Our target is a Sel1 repeat family protein from Ruminococcus.

Here is the target sequence: MNDDYNDDYDFEDEFDFDEEEIDLPEDVIYLNEGADAYNAKDYEKAISLYEKSANLGNVTALSNLGYCYYYGRSIPVDKEKAKSYWEEAAIFGDIPAVYKLGDMYRNGDLPKRIEYSHKLYRRAFEMALNDLDNYYVAPDAMLRMMKYYPDELEEYGDKLAISLKCIQGIKKRIAEGDPYSQKVLQDAKDCLLKLIDD

And here is the starting minibinder: MSAEEFVELILSLSDEELEELYEELAAMSDEEFAERMAAVSEALKDKRLPSEEFRKLWKVKYRMFDILDEIRARRR

Predicted starting complex, target first:
Amino acid sequence: MNDDYNDDYDFEDEFDFDEEEIDLPEDVIYLNEGADAYNAKDYEKAISLYEKSANLGNVTALSNLGYCYYYGRSIPVDKEKAKSYWEEAAIFGDIPAVYKLGDMYRNGDLPKRIEYSHKLYRRAFEMALNDLDNYYVAPDAMLRMMKYYPDELEEYGDKLAISLKCIQGIKKRIAEGDPYSQKVLQDAKDCLLKLIDD
Amino acid sequence: MSAEEFVELILSLSDEELEELYEELAAMSDEEFAERMAAVSEALKDKRLPSEEFRKLWKVKYRMFDILDEIRARRR
């Protein structure tokens, strides 16, 4: 299982919020400036801007702060703080926060609660199916269900069709030049091969 | 009720009134429930939505996912 590589892709996709429309709220402006600083590897500035955005109520900024503390960007790794940020983001529907919490309860970052991780993965999956146009986020959530609970996909439709929707989203990221999506595509293909085995 | 009317209803309701709405949502047909969730999902795509309204709509949508989970559990 390639959990390490999935974390890298989640990280990149979470910070790639691109706004092309005008009249953005102040919290979204701070979020976008934080993402720009993050992409320039100015992590101290990124965290400061994300904090301003989060203080104005921006949920994606909470999620991005979770990533900063989880990976220790210009700060020591602090998984308890990452958990706290992601718990807050998750209750307001941030898909990455939901599946990252699921990861933490499964991989030993927190005391293991596999049953709860399962519930979180199902929620992130349901949210992703309701947000397929968000292809920098939805495929990563879908992959957790495809990997760990492939038999449950049938509750939502044809499991091969679901796997193709995930792959289509990943291919859109590759077409836009995302450097991490080749590994995500391979993970999705591996999951598809296992589904063929009935 | 139109998708826009339902969204405005949500934004006008207190937390106590929202609990009554959840009971009504839980009693809806699958088709009507799906239309209500789609209306909320479409409203959440508006990037100019103030953060307070965004959070309220997501709180409702998250509760609607809980309702769906309960329905699916009873049908299994």

All structures and binding outcomes here are computed predictions, not measurements.

We begin with F65N. The binder's Phe65, on helix 4, rests against the target's Arg123, Glu126, Met127 and Asn130. With asparagine there, the design is predicted to bind far more weakly. It has no reliable placement on the target, so we cannot read new contacts, but a small polar amide probably cannot cover the surface that the ring did.

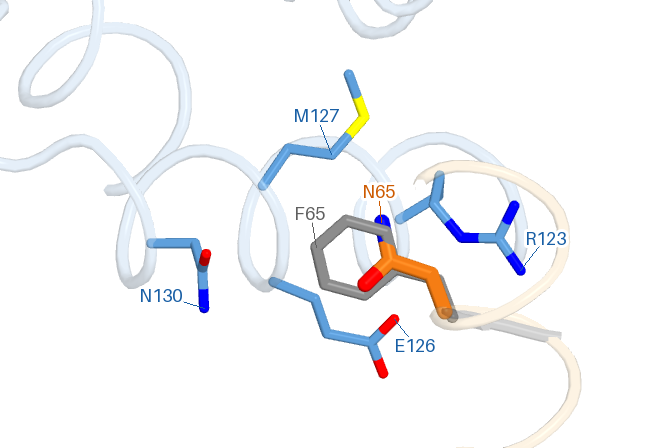
F65N laid onto the earlier design's pose, with the old side chain gray, the new one orange, and target Arg123, Glu126, Met127 and Asn130 blue. Only one of the repeated predictions is pictured each time, with dashes for its possible hydrogen bonds; the text goes by what most predictions agree on, which may be fewer bonds.

One turn along the helix, we try D69Y. Binder Asp69 forms a salt bridge with target Arg123, though it also lies near the negative charge of target Glu126. Predicted affinity falls sharply, and the binding geometry becomes uncertain. Losing the salt bridge, perhaps along with the added bulk, seems to outweigh any relief from repulsion.

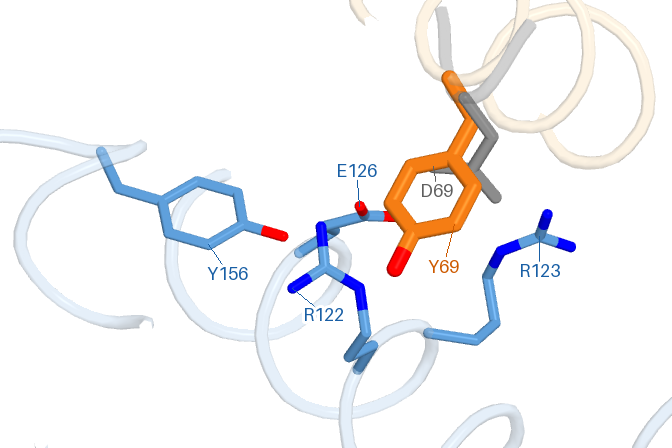
D69Y laid onto the earlier pose, with target Arg122, Arg123, Glu126 and Tyr156.

Now F65P, which again replaces the ring lying across target Arg123, Glu126, Met127 and Asn130. This design is far inferior by the score, and its position on the target is unresolved. Proline lacks the backbone hydrogen bond donor a helix relies on, so it may distort helix 4 as well as give up aromatic packing.

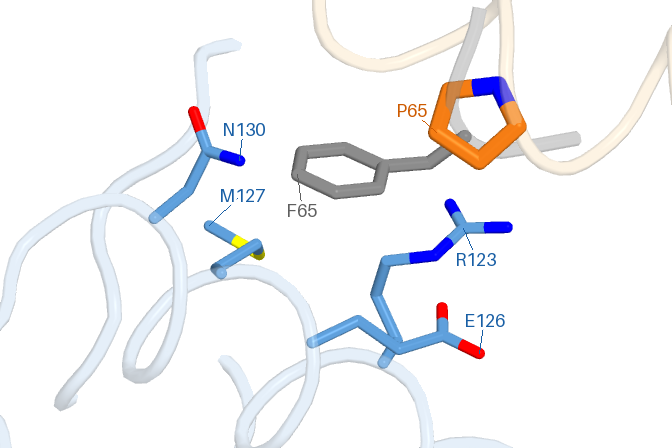
F65P laid onto the earlier pose, with target Arg123, Glu126, Met127 and Asn130.

Next comes R55G. Binder Arg55, also on helix 4, hydrogen bonds to the backbone of target Gly57 and leans against that residue and target Phe92. The mutation is predicted to weaken binding greatly. No dependable pose emerges, but glycine has no side chain to make those contacts, and its flexibility may also loosen the helix.

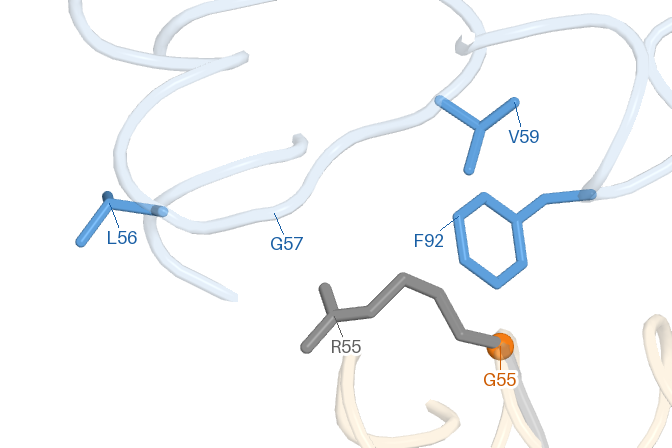
R55G laid onto the earlier pose, with target Leu56, Gly57, Val59 and Phe92.

What about K61Q? On binder helix 4, Lys61 touches target Asn130 and hydrogen bonds to it. Predicted affinity drops steeply, and we are left without a trustworthy complex. Glutamine can hydrogen bond too, so lysine's reach or charge may be what matters, although that is a guess.

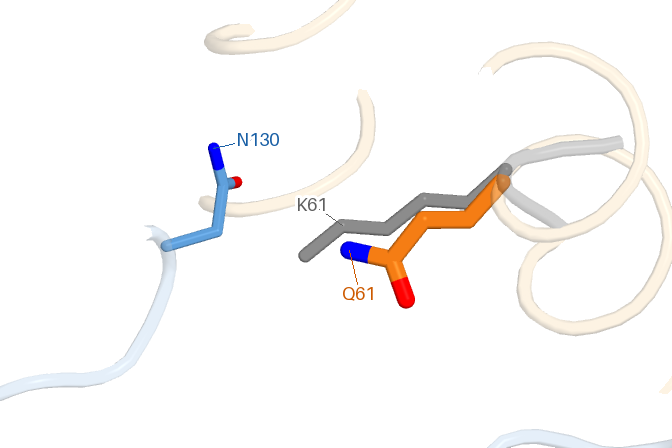
K61Q laid onto the earlier pose, beside target Asn130.

R48F takes us to a binder loop, where Arg48 only grazes target Asp23 and Pro25. The design is predicted to bind more weakly, and its placement is unclear. Such faint contacts do not explain the loss, though a positive charge may be useful near this acidic stretch of the target.

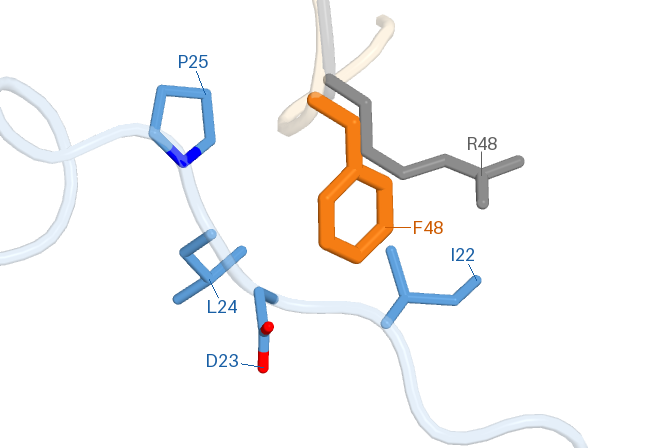
R48F with target Ile22, Asp23, Leu24 and Pro25.

With F65Y, we add a hydroxyl to the binder ring that contacts target Arg123, Glu126, Met127 and Asn130. Predicted affinity rises greatly, and this becomes the working design. Tyr65 keeps the packing against target Arg123, Glu126 and Met127, but leaves Asn130.

Elsewhere, binder Lys59 meets target Ile91, and binder Arg72 settles against target Arg122 despite their like charges. The binder's Ser41, Ser51 and Phe54 lose contacts with the target's Asn130, Gly57 and Val59, respectively. The hydroxyl has no evident hydrogen bond partner, so the gain may come from a shift in how the binder sits.

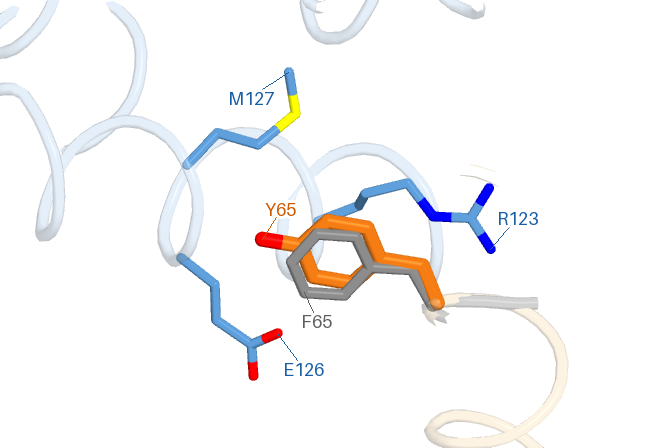
F65Y, with the old binder laid onto the new pose, beside target Arg123, Glu126 and Met127.

Carrying Tyr65 forward, we try W58N. Trp58, on binder helix 4, lies against target Phe92, Gly93 and Met127. The result is far inferior by the score, with no well-defined pose. That patch is largely nonpolar, and asparagine is probably too small and polar to stand in for a broad indole ring.

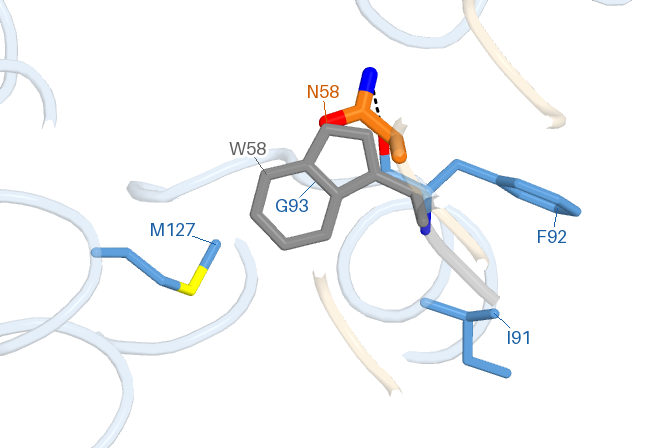
W58N with target Ile91, Phe92, Gly93 and Met127.

Consider L68K. Leu68, on the same binder helix, makes only glancing contact with target Glu126. This design is predicted to bind more tightly, so Lys68 joins Tyr65 in the working design. The lysine forms a salt bridge with Glu126, while binder Arg72 leaves that glutamate and pairs with target Glu152 and Glu155. The likely benefit is a division of labor that serves more of the target's acidic surface.

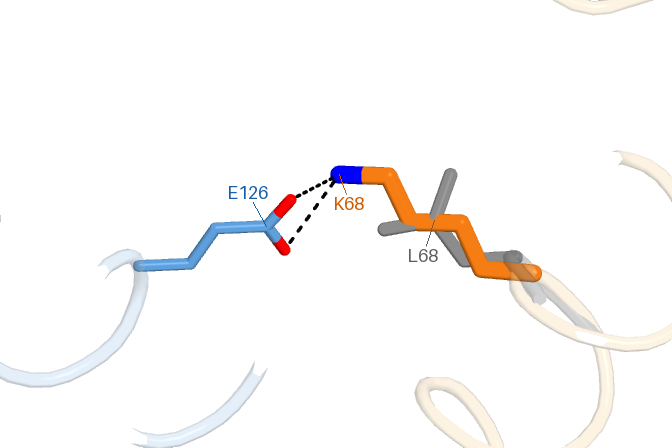
L68K beside target Glu126.

Y65L puts a branched aliphatic side chain where binder Tyr65 covers target Arg123, Glu126 and Met127. It is predicted to weaken binding substantially. Leu65 reaches only Arg123. Binder Asp69 also loses contact with target Lys119, and binder Arg72 loses its bridge to target Glu152. Together with asparagine and proline, leucine suggests that this position needs an aromatic ring's breadth, beyond simple hydrophobicity.

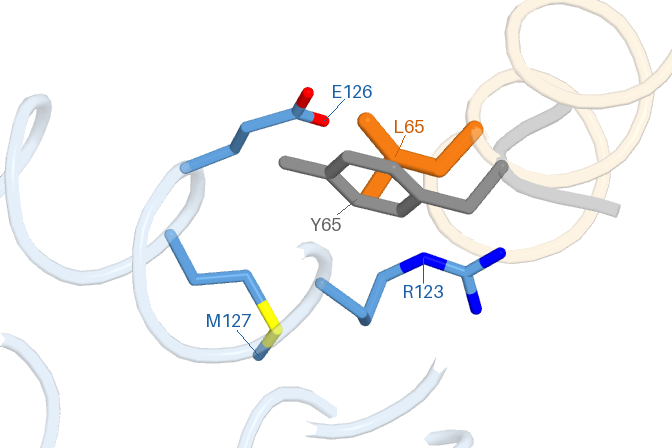
Y65L with target Arg123, Glu126 and Met127.

Then we have K68Q, at the binder lysine paired with target Glu126. Predicted affinity falls. Gln68 scarcely reaches the glutamate, and binder Arg72 returns to it, giving up target Arg122, Glu152 and Glu155. We saw much the same arrangement with leucine, which suggests that lysine helps through its charge and that polarity alone is insufficient.

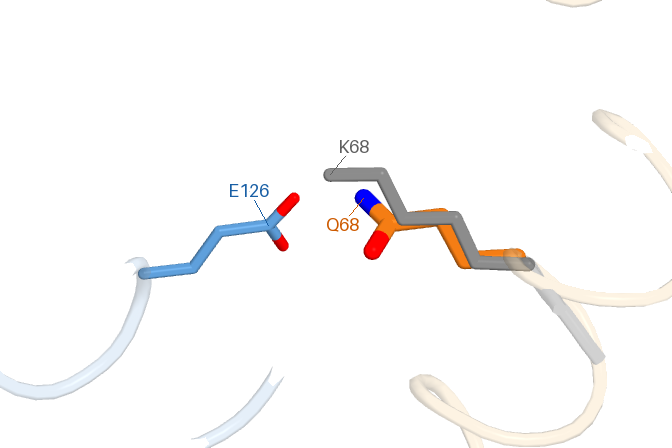
K68Q beside target Glu126.

In W58S, serine replaces the binder tryptophan spanning target Phe92, Gly93 and Met127. The design is predicted to bind much more weakly. Ser58 retains only Phe92, and renewed contact between binder Phe54 and target Val59 does not compensate. As with asparagine, the likely cost is lost nonpolar coverage.

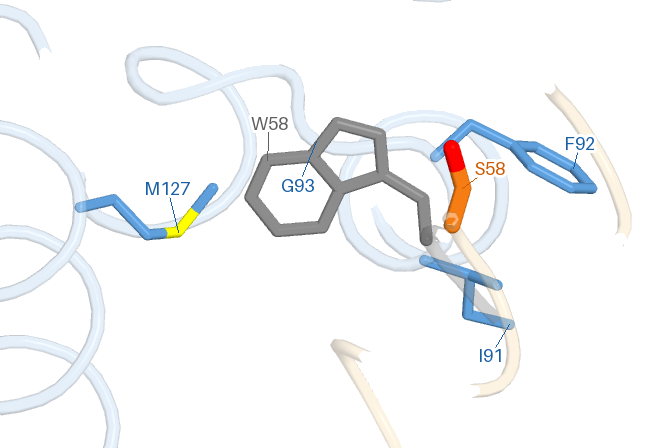
W58S with target Ile91, Phe92, Gly93 and Met127.

Let's turn to S51Q, near the beginning of binder helix 4. In the working design, Ser51 has no consistent contact with the target. The mutation is predicted to strengthen binding, and we keep it alongside Tyr65 and Lys68. Gln51 hydrogen bonds to the backbone of target Leu56 and rests against target Gly57, apparently spanning a gap too wide for serine. Farther away, binder Asp69 gains a salt bridge with target Arg122, which may contribute.

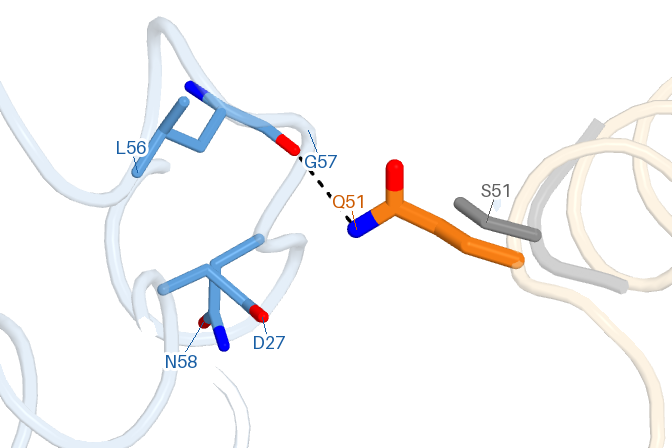
S51Q with target Asp27, Leu56, Gly57 and Asn58.

Now take R55L. Binder Arg55 still hydrogen bonds to the target's Gly57 backbone and contacts its Phe92. By the score, this design is far inferior. Leucine preserves the Phe92 contact, but its side chain cannot hydrogen bond, which is probably central to the loss. Binder Tyr62 gains a hydrogen bond to target Arg123, while binder Asp69 loses its bridge to target Arg122.

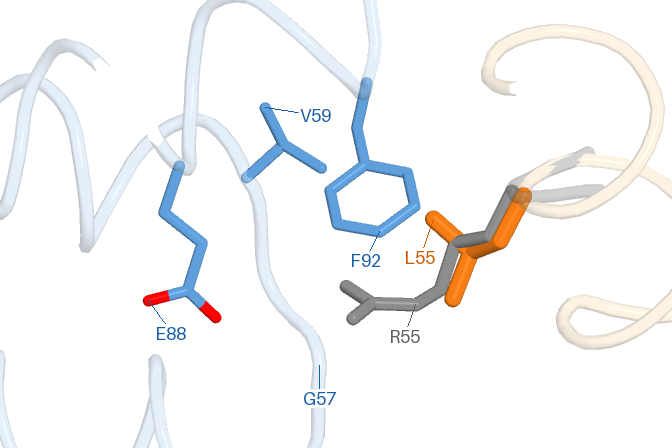
R55L with target Gly57, Val59, Glu88 and Phe92.

R55T offers a hydroxyl in place of that same arginine, whose target partners are Gly57 and Phe92. Predicted affinity falls a long way. Thr55 touches Phe92 but makes no backbone hydrogen bond. Binder Gln51 also loses its bond to target Leu56, and binder Asp69 its bridge to target Arg122. Glycine, leucine and threonine together suggest that this position needs a hydrogen bond donor with long reach.

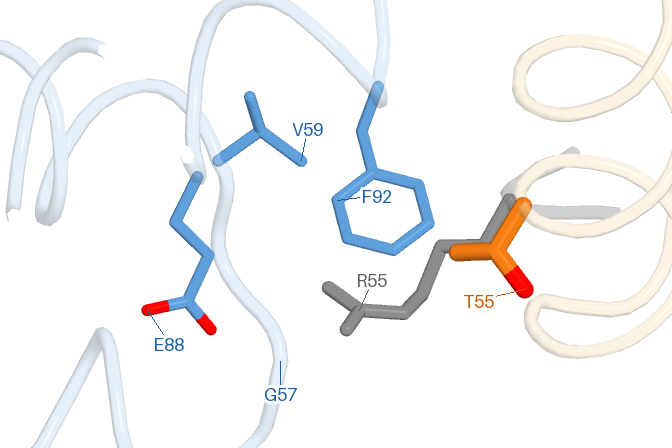
R55T with target Gly57, Val59, Glu88 and Phe92.

How does D69Q fare? Binder Asp69 now lies against target Lys119 and forms salt bridges with target Arg122 and Arg123. The mutation is predicted to weaken binding greatly. Gln69 stays against Lys119 and hydrogen bonds to its backbone, and binder Tyr62 gains a hydrogen bond to target Arg123, but the aspartate's salt bridges are gone. As tyrosine also suggested, this basic patch seems to favor a negative charge.

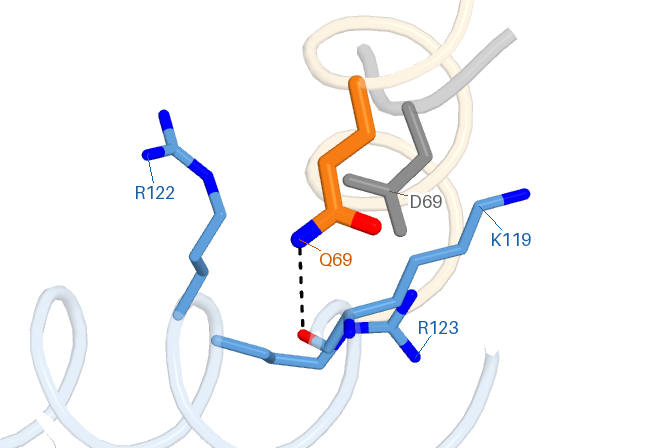
D69Q with target Lys119, Arg122 and Arg123.

With Q51F, we replace the binder glutamine that bonds to the target's Leu56 backbone and touches its Gly57. This design is predicted to bind far more weakly. Phe51 still meets Gly57, but the hydrogen bond disappears, as does the bridge from binder Asp69 to target Arg122. Serine seems too short here, while phenylalanine offers size without a donor.

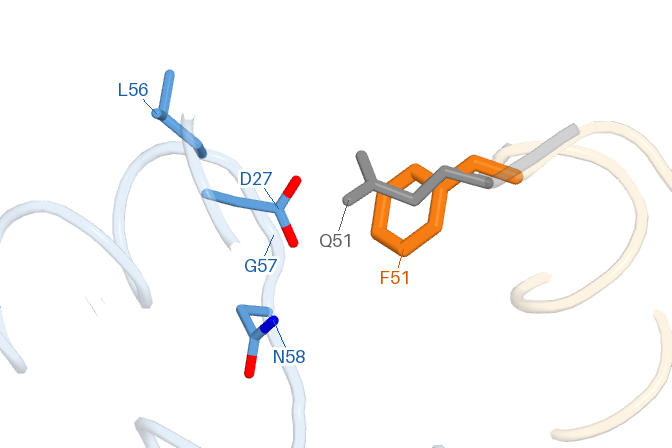
Q51F with target Asp27, Leu56, Gly57 and Asn58.

Over on binder helix 3, S41T adds a methyl group to Ser41, which just brushes target Asn130. Predicted affinity is essentially unchanged, so the working design keeps serine. Thr41 does sit more snugly against Asn130, but that contact apparently adds little.

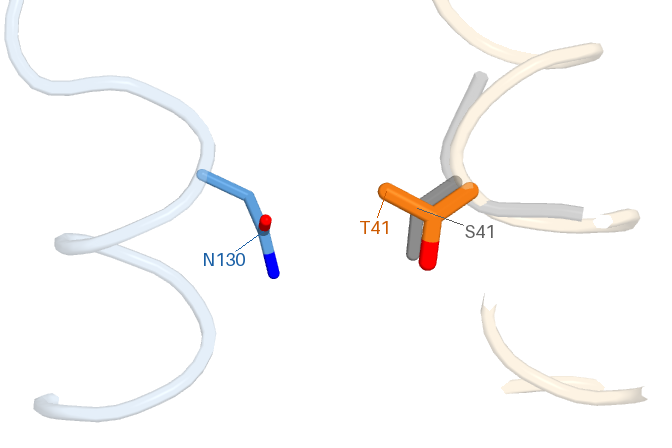
S41T beside target Asn130.

That leaves the design carrying S51Q, F65Y and L68K as the best overall. It is predicted to bind far more tightly than the starting minibinder, and its interface is modelled with confidence.

Here is its sequence: MSAEEFVELILSLSDEELEELYEELAAMSDEEFAERMAAVSEALKDKRLPQEEFRKLWKVKYRMYDIKDEIRARRR

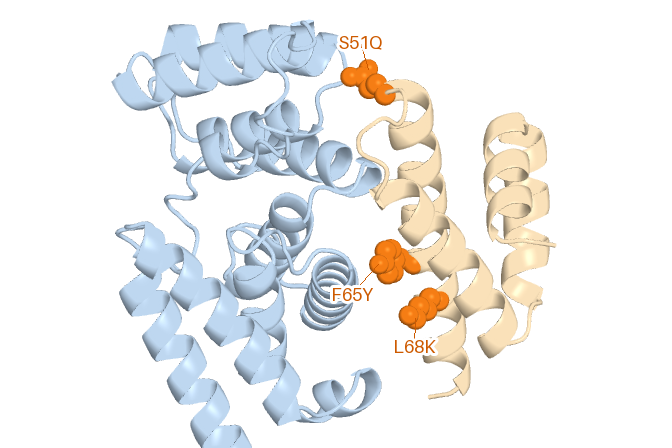
The whole final complex, with the target pale blue, the binder pale orange, and side chains that differ from the start as orange spheres.

So what does this target want from a binder? The predictions favor an interface carried by helix 4, with chemistry that changes along its length. At one end, they favor long hydrogen bond donors: binder Gln51 and Arg55 reach the backbone of target Leu56 and Gly57. In the middle, they favor broad aromatics: binder Trp58 covers target Phe92, Gly93 and Met127, and binder Tyr65, preferred over phenylalanine, covers target Arg123, Glu126 and Met127. Farther along, they favor complementary charges, with binder Lys68 facing target Glu126 and binder Asp69 facing target Arg122 and Arg123.

The binder's Lys59, Tyr62, Asp66 and Arg72 add packing and salt bridges in the model, though none was tested by mutation. Its Lys61 and Arg48 also look worth keeping, since replacing either lowers predicted affinity in the starting design. Above all, the predictions favor avoiding small or aliphatic replacements for the aromatics, neutral residues at binder positions 68 and 69, and side chains at binder positions 51 and 55 that cannot reach and hydrogen bond to the target's backbone.